User: The target is Holliday junction resolvase RuvC from Enemella dayhoffiae: MIGIDPSLTATGICTTAGDLITLRSTPTAGGLPEELARIEALTGRILAHADGADVAVIEAPSFGQSRQGGEHIRAGLWWMIVAALTHADISTVRVPPAALKKFATGRGNATKPDMRMALYQRASIDCRDDNQVDAFWLRQIGLHHLDHPDAIRLPATHLVGLAKVDWPIPDACPF

The starting binder is a 66-residue minibinder: MPISPEDQIKAYTRLRGVARTAKRLGKLDIEALKKLYLEALESPEGLERLKEAYYRAVEEEKRRRQ

Predicted structure:
């Protein structure tokens, strides 16, 4: 089980061992080939951490309607990660941001400080990196779905949001 | 007796975890995995056996990391 909070500059990962890391990537002043190389390299680093994972739990992106800024690049990165996970035959679970917040805190509109506080209160982890905090909770969603022994205890009101998670639908025969 | 759609989703995801762990250990047996999955789809008892196999796979992965 791996948790992935994609970001162009500071991707949060909760590894299969439960370790919290941040994958940093610096914006380039270059053109299209350098921008593509950046997101390809970041995707490759993410996939290296996903190797041997049973499930990858990724936060769904928030897409604006504007064509300004880096929203198209963020969407491109997101789909590149999903495509790479799929090609590696890794089960991929998409989690809406409100479902992640509801799971961690009991509230769909929780703030970043609320997410950090929930991690401190429930897991005794003092993490100041919001990307790592979100990645922790993403992995916990997958652990809870499977009743994994590393799933932390949560109130039933937190688990209600799991119904909105895009769980993999089984084929008739997986072999 | 068929299991619920929710339990089918869990069984599928657990089976893939069991298979990946078995492959990493050089113990992959496709026919055993097919039998385990089909039994899980047929009854609550089969579903429990798959859950137990998943827990064994989790513990084996933890040992390899230590």
């Amino acid at each position: 089980m791996i948790g992935i909070d994609p970001s162009l500059t500071a991707t949060g990962i909760c590894t299969t061992a439960g370790d919290l890391i941040t994958l940093r990537s610096t914006p380039t002043a270059g053109g299209l080939p350098e921008e593509l190389a950046r997101i390809e390299a970041l995707t490759g680093r993410i996939l290296a951490h996903a190797d041997g994972a049973d499930v990858a739990v990724i936060e769904a992106p928030s897409f604006g309607q504007s064509r300004q800024g880096g929203e198209h690049i963020r969407a491109g990165l997101w789909w590149m990660i999903v495509a790479a996970l799929t090609h590696a035959d890794i089960s991929t679970v998409r989690v809406p941001p409100a479902a992640l917040k509801k799971f961690a805190t009991g509230r769909g509109n929780a703030t970043k400080p609320d997410m950090r506080m929930a991690l401190y209160q429930r897991a005794s982890i003092d993490c100041r990196d919001d990307n790592q905090v979100d990645a922790f909770w993403l992995r916990q969603i997958g652990l809870h779905h499977l009743d994994h022994p590393d799933a932390i205890r949560l109130p039933a009101t937190h688990l209600v949001g799991l119904a909105k998670v895009d769980w993999p639908i089984p084929d008739a025969c997986p072999f | 007796m068929p299991i619920s759609p929710e339990d089918q989703i869990k069984a599928y995801t657990r089976l893939r975890g069991v298979a990946r762990t078995a492959k990493r250990l050089g113990k992959l047996d496709i026919e055993a995995l097919k039998k385990l999955y089909l039994e899980a789809l047929e009854s609550p008892e089969g579903l429990e056996r798959l859950k137990e196999a998943y827990y064994r796979a989790v513990e084996e992965e933890k040992r390899r990391r230590q």

Where do they meet?

Advisor: The binder's first helix lies against target residues D89, S91 and H145 to D147. Its second meets the target's tail at P174 and F175, and its third reaches the loop from D147 to D150. All structures and binding effects here come from computation, not experiment. Each trial is compared with the baseline, the best design so far.

User: The first trial is A19E, in the first helix, where A19 makes no steady contact. Is it predicted to bind better or worse?

Advisor: Worse, by prediction, so the starting design stays. The variant has no reliable pose, leaving the cause unclear.

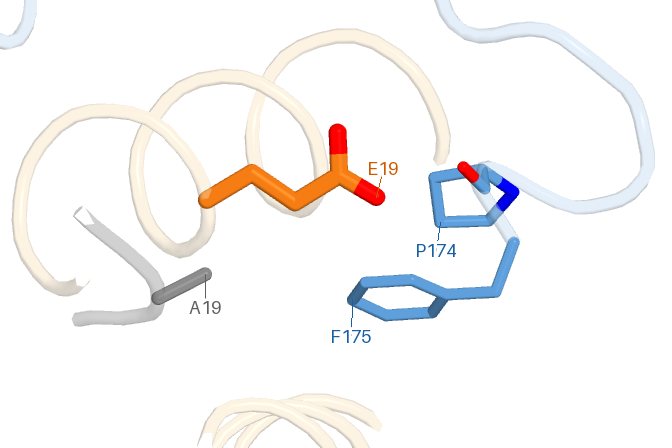
A19E overlaid on the baseline pose near target P174 and F175, with the old side chain gray, the new one orange and target residues blue. Here and below, any dashes link polar atoms that lie close in one sampled model; the text counts only contacts that most of the models share.

User: Next is T13Y+R65L. T13 touches target L146, while R65, in the third helix, hydrogen-bonds to target T16 and touches A17. Is predicted binding weaker or stronger?

Advisor: Much stronger, as modelled, and this becomes the baseline. Y13 reaches target V55, S91, V93, L146, W167 and P168, hydrogen-bonding to the P168 backbone. L65 keeps only A17. Filling that largely nonpolar pocket plausibly helps, though the mutations are not tested separately.

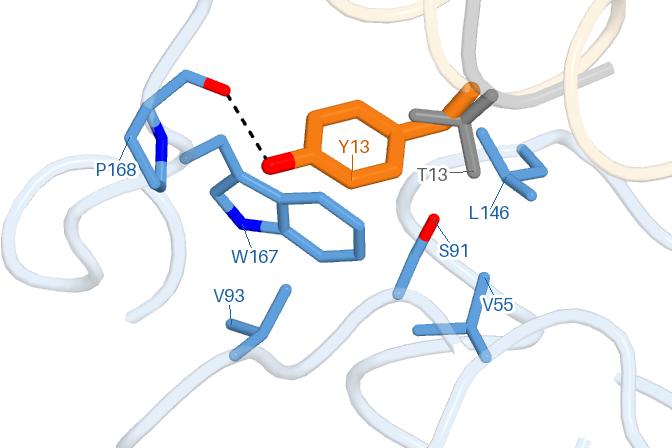
T13Y among target V55, S91, V93, L146, W167 and P168.

User: Assume K34M is introduced in the second helix, where K34 now touches target C173. Is binding predicted to drop?

Advisor: Yes, steeply. M34 rests on target F175 instead, and binder Y37 also loses C173. The tail may sit less favorably.

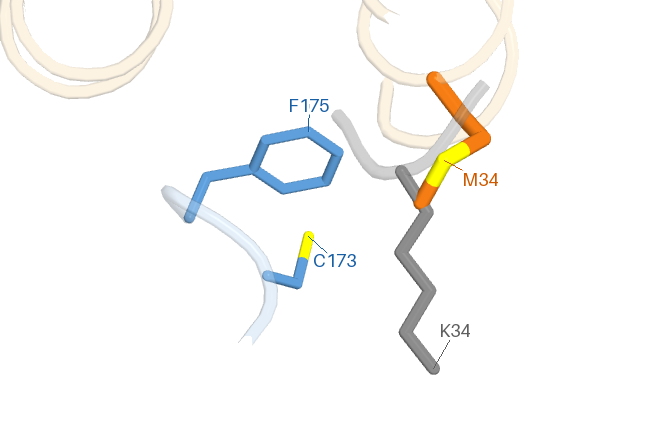
K34M beside target C173 and F175.

User: R14 contacts target L146, hydrogen-bonds to its backbone and forms a salt bridge with D147. L15 touches target F175. Is the binder expected to be worse after R14Q+L15Q?

Advisor: Yes, far worse in the prediction, with no dependable pose. The glutamines remove both a charge and a hydrophobic side chain, and either loss could matter.

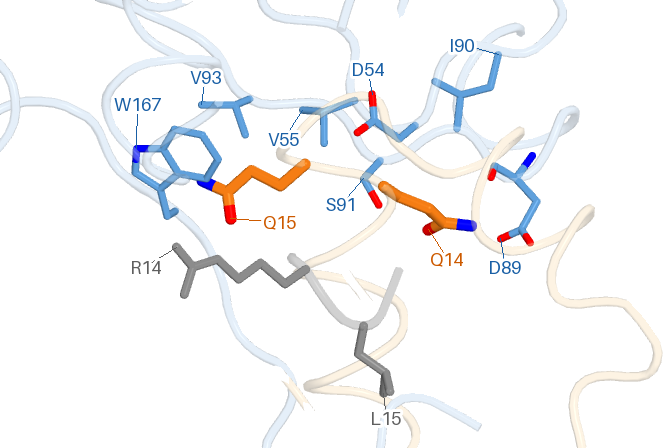
R14Q+L15Q overlaid on the baseline pose, with target D54, V55, D89, I90, S91, V93 and W167.

User: Y13 occupies its pocket, and G17 grazes target D54. Is Y13T+G17A enhancing, neutral or detrimental?

Advisor: Strongly detrimental, as modelled. T13 retains only target L146, while the binder's new alanine meets D54. The emptied pocket is the likely cause, although G17A may contribute.

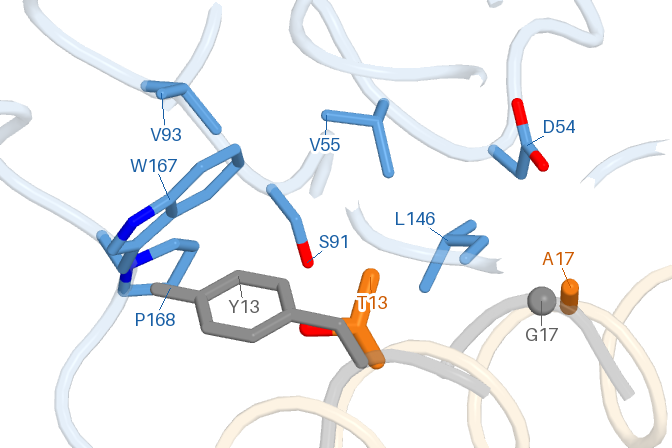
Y13T+G17A with target D54, V55, S91, V93, L146, W167 and P168.

User: I9, in the first helix, touches target H145, W167 and I169. Would I9R be expected to bind better or worse?

Advisor: Better, by prediction, and it joins the baseline. R9 still lies against W167, and its backbone hydrogen-bonds to H145. Arginine's long stem may preserve the packing while its charged tip stays solvated.

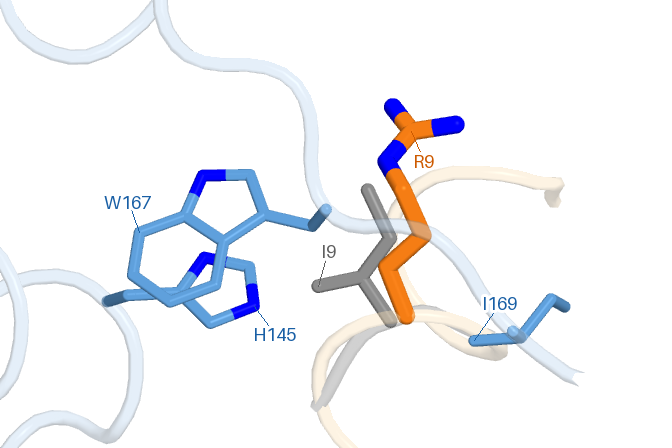
I9R near target H145, W167 and I169.

User: In the third helix, V58 rests on target H148 and P149, and K62 skims P149 and D150. Is V58N+K62F predicted to bind weaker or stronger?

Advisor: Much weaker, as computed. N58 only brushes target D54 and H148, and F62 finds no steady partner. Lost nonpolar packing or the lost positive charge near D150 could be responsible.

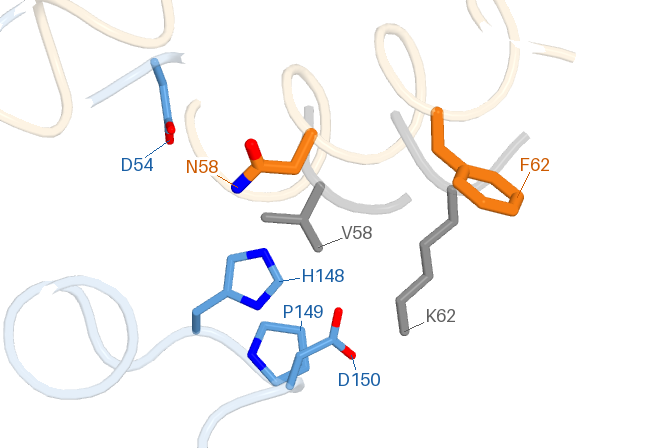
V58N+K62F near target D54, H148, P149 and D150.

User: Assume L15N replaces the leucine against target F175. Is binding predicted to drop?

Advisor: Yes, sharply, and no convincing pose emerges. This mutation stands alone, suggesting that position 15 needs a hydrophobic side chain, for F175 or for the binder's own fold.

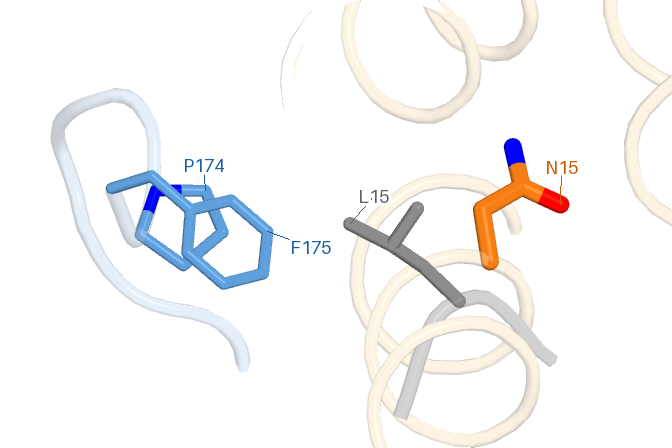
L15N overlaid on the baseline pose near target P174 and F175.

User: L65 touches target A17. Is the binder predicted to be worse after L65Y?

Advisor: No, predicted binding is about the same, so leucine stays. Y65 keeps A17 and adds a hydrogen bond to target T16, which apparently buys little.

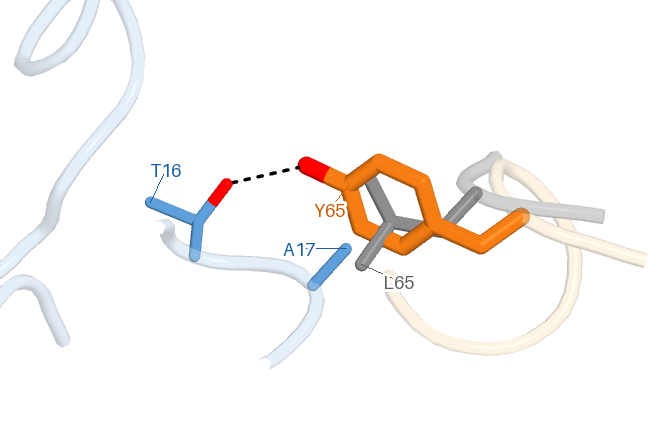
L65Y beside target T16 and A17.

User: How would you classify L65I, at that same contact with target A17: enhancing, neutral or detrimental?

Advisor: Neutral, as computed, leaving the baseline unchanged. I65 also touches A17, so this spot seems tolerant of different shapes.

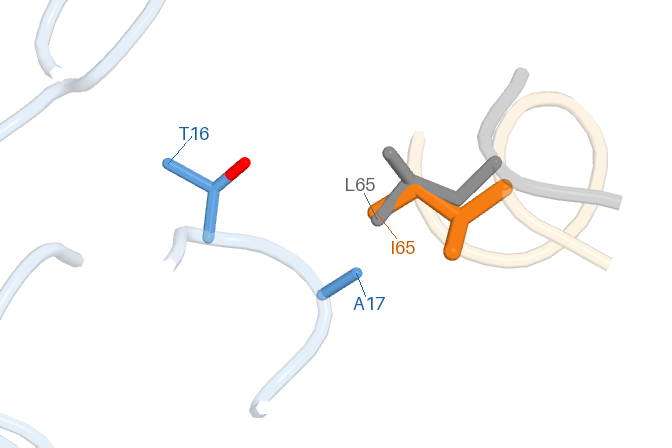
L65I beside target T16 and A17.

User: A19 now grazes target F175, and K34 lies against C173 and F175. Is A19G+K34D expected to bind better or worse?

Advisor: Far worse, the prediction says. G19 still grazes F175, but D34 loses it and hardly reaches C173. Aspartate may be too short or wrongly charged, and glycine may loosen the helix.

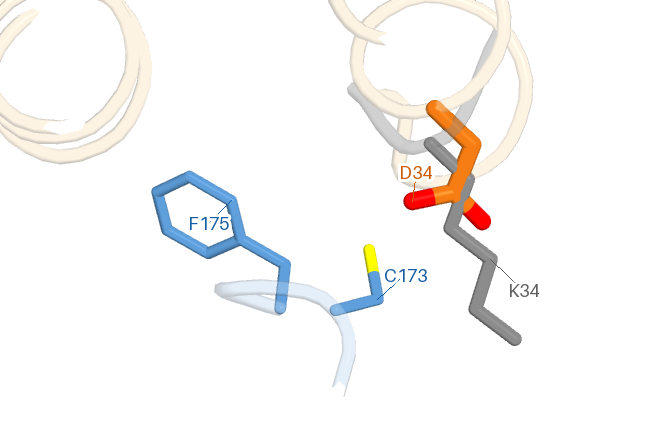
K34D near target C173 and F175.

User: G17 has only a glancing contact with target D54. Would G17N be expected to bind weaker or stronger?

Advisor: Weaker, by prediction. N17 touches and hydrogen-bonds to D54, but binder R9 loses its bond to target H145. A side chain here may nudge the helix out of place.

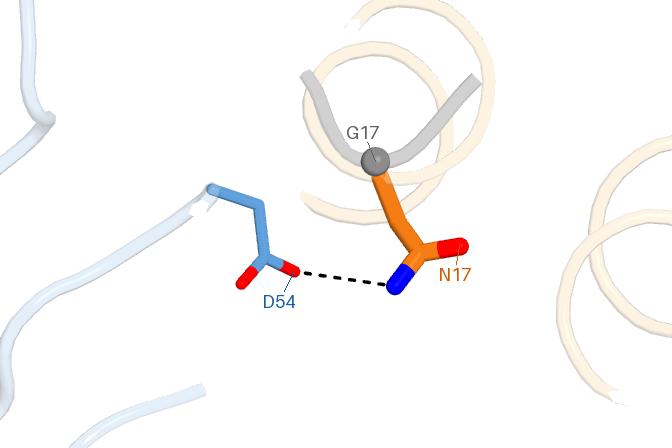
G17N beside target D54.

User: Assume Y13F is introduced. Y13 sits in its pocket, touching target H145 and bonding to the P168 backbone. Is binding predicted to drop?

Advisor: Yes, it is predicted to drop. F13 keeps most pocket contacts but loses H145 and the hydrogen bond. Only the hydroxyl is removed, so it probably helps anchor the ring.

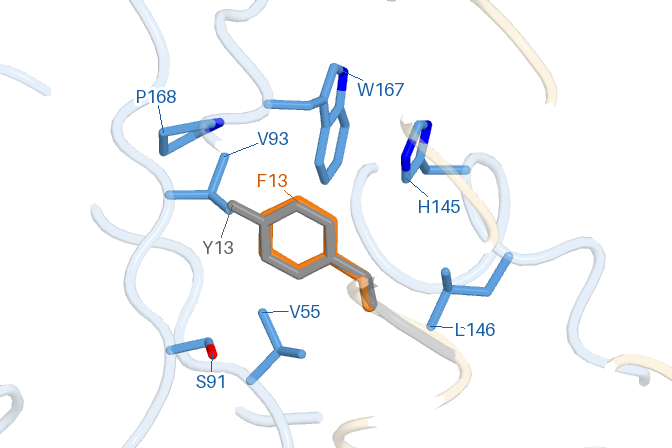
Y13F among target V55, S91, V93, H145, L146, W167 and P168.

User: R14 holds target L146 and pairs with D147, while A19 skims F175. Is the binder expected to be worse after R14W+A19E?

Advisor: No, it is predicted to bind better and becomes the baseline. W14 gives up the salt bridge but keeps the packing and hydrogen bond with L146. E19 touches F175, though it nears the like charge of target D89. Added packing may outweigh those costs. A19E alone fared worse on the starting design, but the background differs, so neither mutation can take the credit.

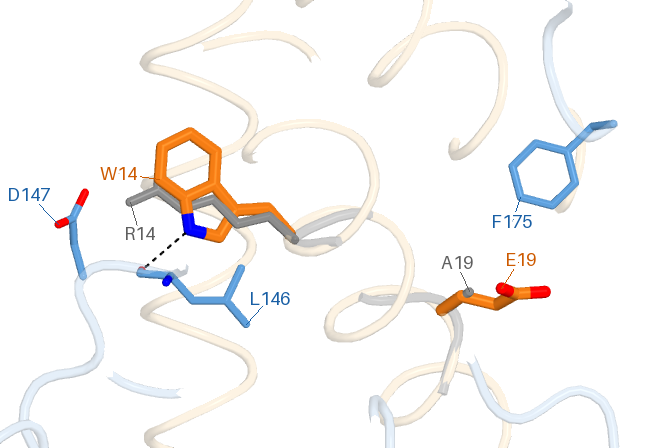
R14W+A19E with target L146, D147 and F175.

User: Y12, in the first helix, lies against target I169, P170 and P174. Is Y12M enhancing, neutral or detrimental?

Advisor: Strongly detrimental, by prediction. M12 keeps P170 and reaches C173, but loses I169 and P174. A flat aromatic ring probably suits these prolines better than a flexible chain.

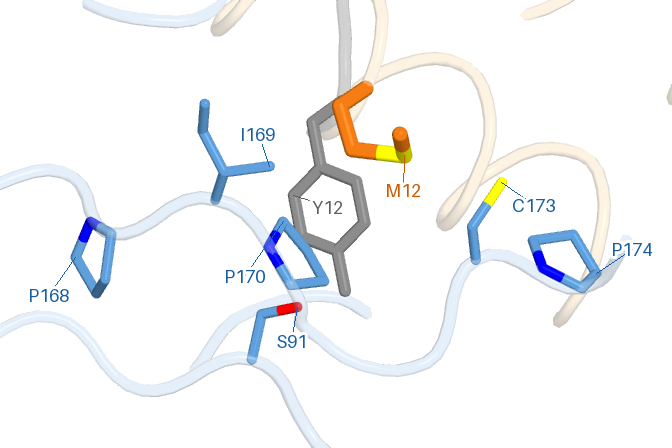
Y12M near target S91, P168, I169, P170, C173 and P174.

User: Y13 fills its pocket, and I30, in the second helix, touches target F175. Is Y13W+I30V predicted to bind better or worse?

Advisor: Far worse, as modelled. W13 keeps the bond to target P168 and trades L146 for T92 and H145, while V30 still meets F175. Binder R9 and R16 lose hydrogen bonds to target H145 and D89. The larger ring may displace the helix, though I30V could share the blame.

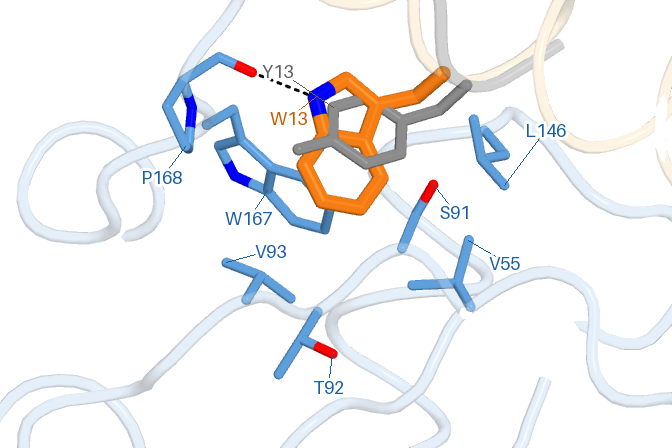
Y13W among target V55, S91, T92, V93, L146, W167 and P168.

User: R9 contacts target H145 and W167, and L38, in the second helix, touches target C173. Is R9F+L38W predicted to bind weaker or stronger?

Advisor: Much weaker, the prediction says. F9 touches target H145, L146, W167 and P168 without the hydrogen bond, and W38 has no steady contact. Binder Y13 loses target V93 and W167, so F9 may be crowding it, though the two mutations' effects cannot be separated.

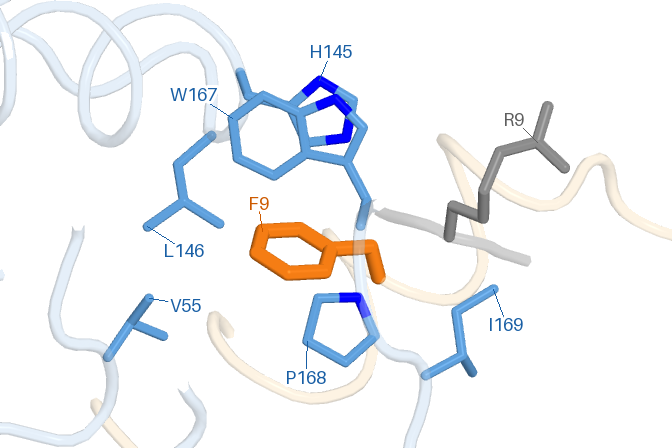
R9F near target V55, H145, L146, W167, P168 and I169.

User: Which design comes out best?

Advisor: The one carrying I9R+T13Y+R14W+A19E+R65L, which has a confident modelled interface and is predicted to bind far better than the start: MPISPEDQRKAYYWLRGVERTAKRLGKLDIEALKKLYLEALESPEGLERLKEAYYRAVEEEKRRLQ

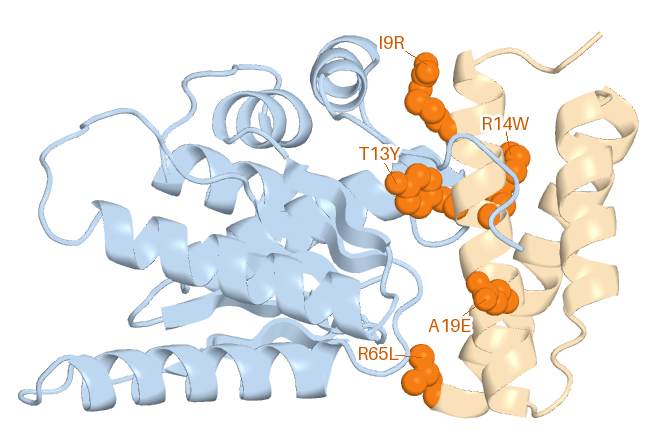
The final complex, with the target pale blue, the binder pale orange and side chains that differ from the start as orange spheres.

User: What does this target want from a binder?

Advisor: The predictions favor a first helix anchored by tyrosine at 13, with its ring among target V55, V93 and W167 and its hydroxyl bonded to the P168 backbone. They also favor aromatic Y12 against the target's prolines, R9 beside W167, hydrophobic L15 against F175 and glycine at 17. W14 against target L146 is favored together with E19.

Along the target's tail, the best model retains binder I30, L33, K34, Y37 and L38, and even methionine substitutes poorly at 34. Binder Y54, Y55, V58 and K62 cover target L146 to D150, while position 65 accepts leucine, isoleucine or tyrosine.

The predictions argue against polar residues at 15, replacing Y12 or Y13, and adding bulk at 17. An extra hydrogen bond is not reason enough for a mutation, since those offered by N17 and Y65 bring no predicted gain.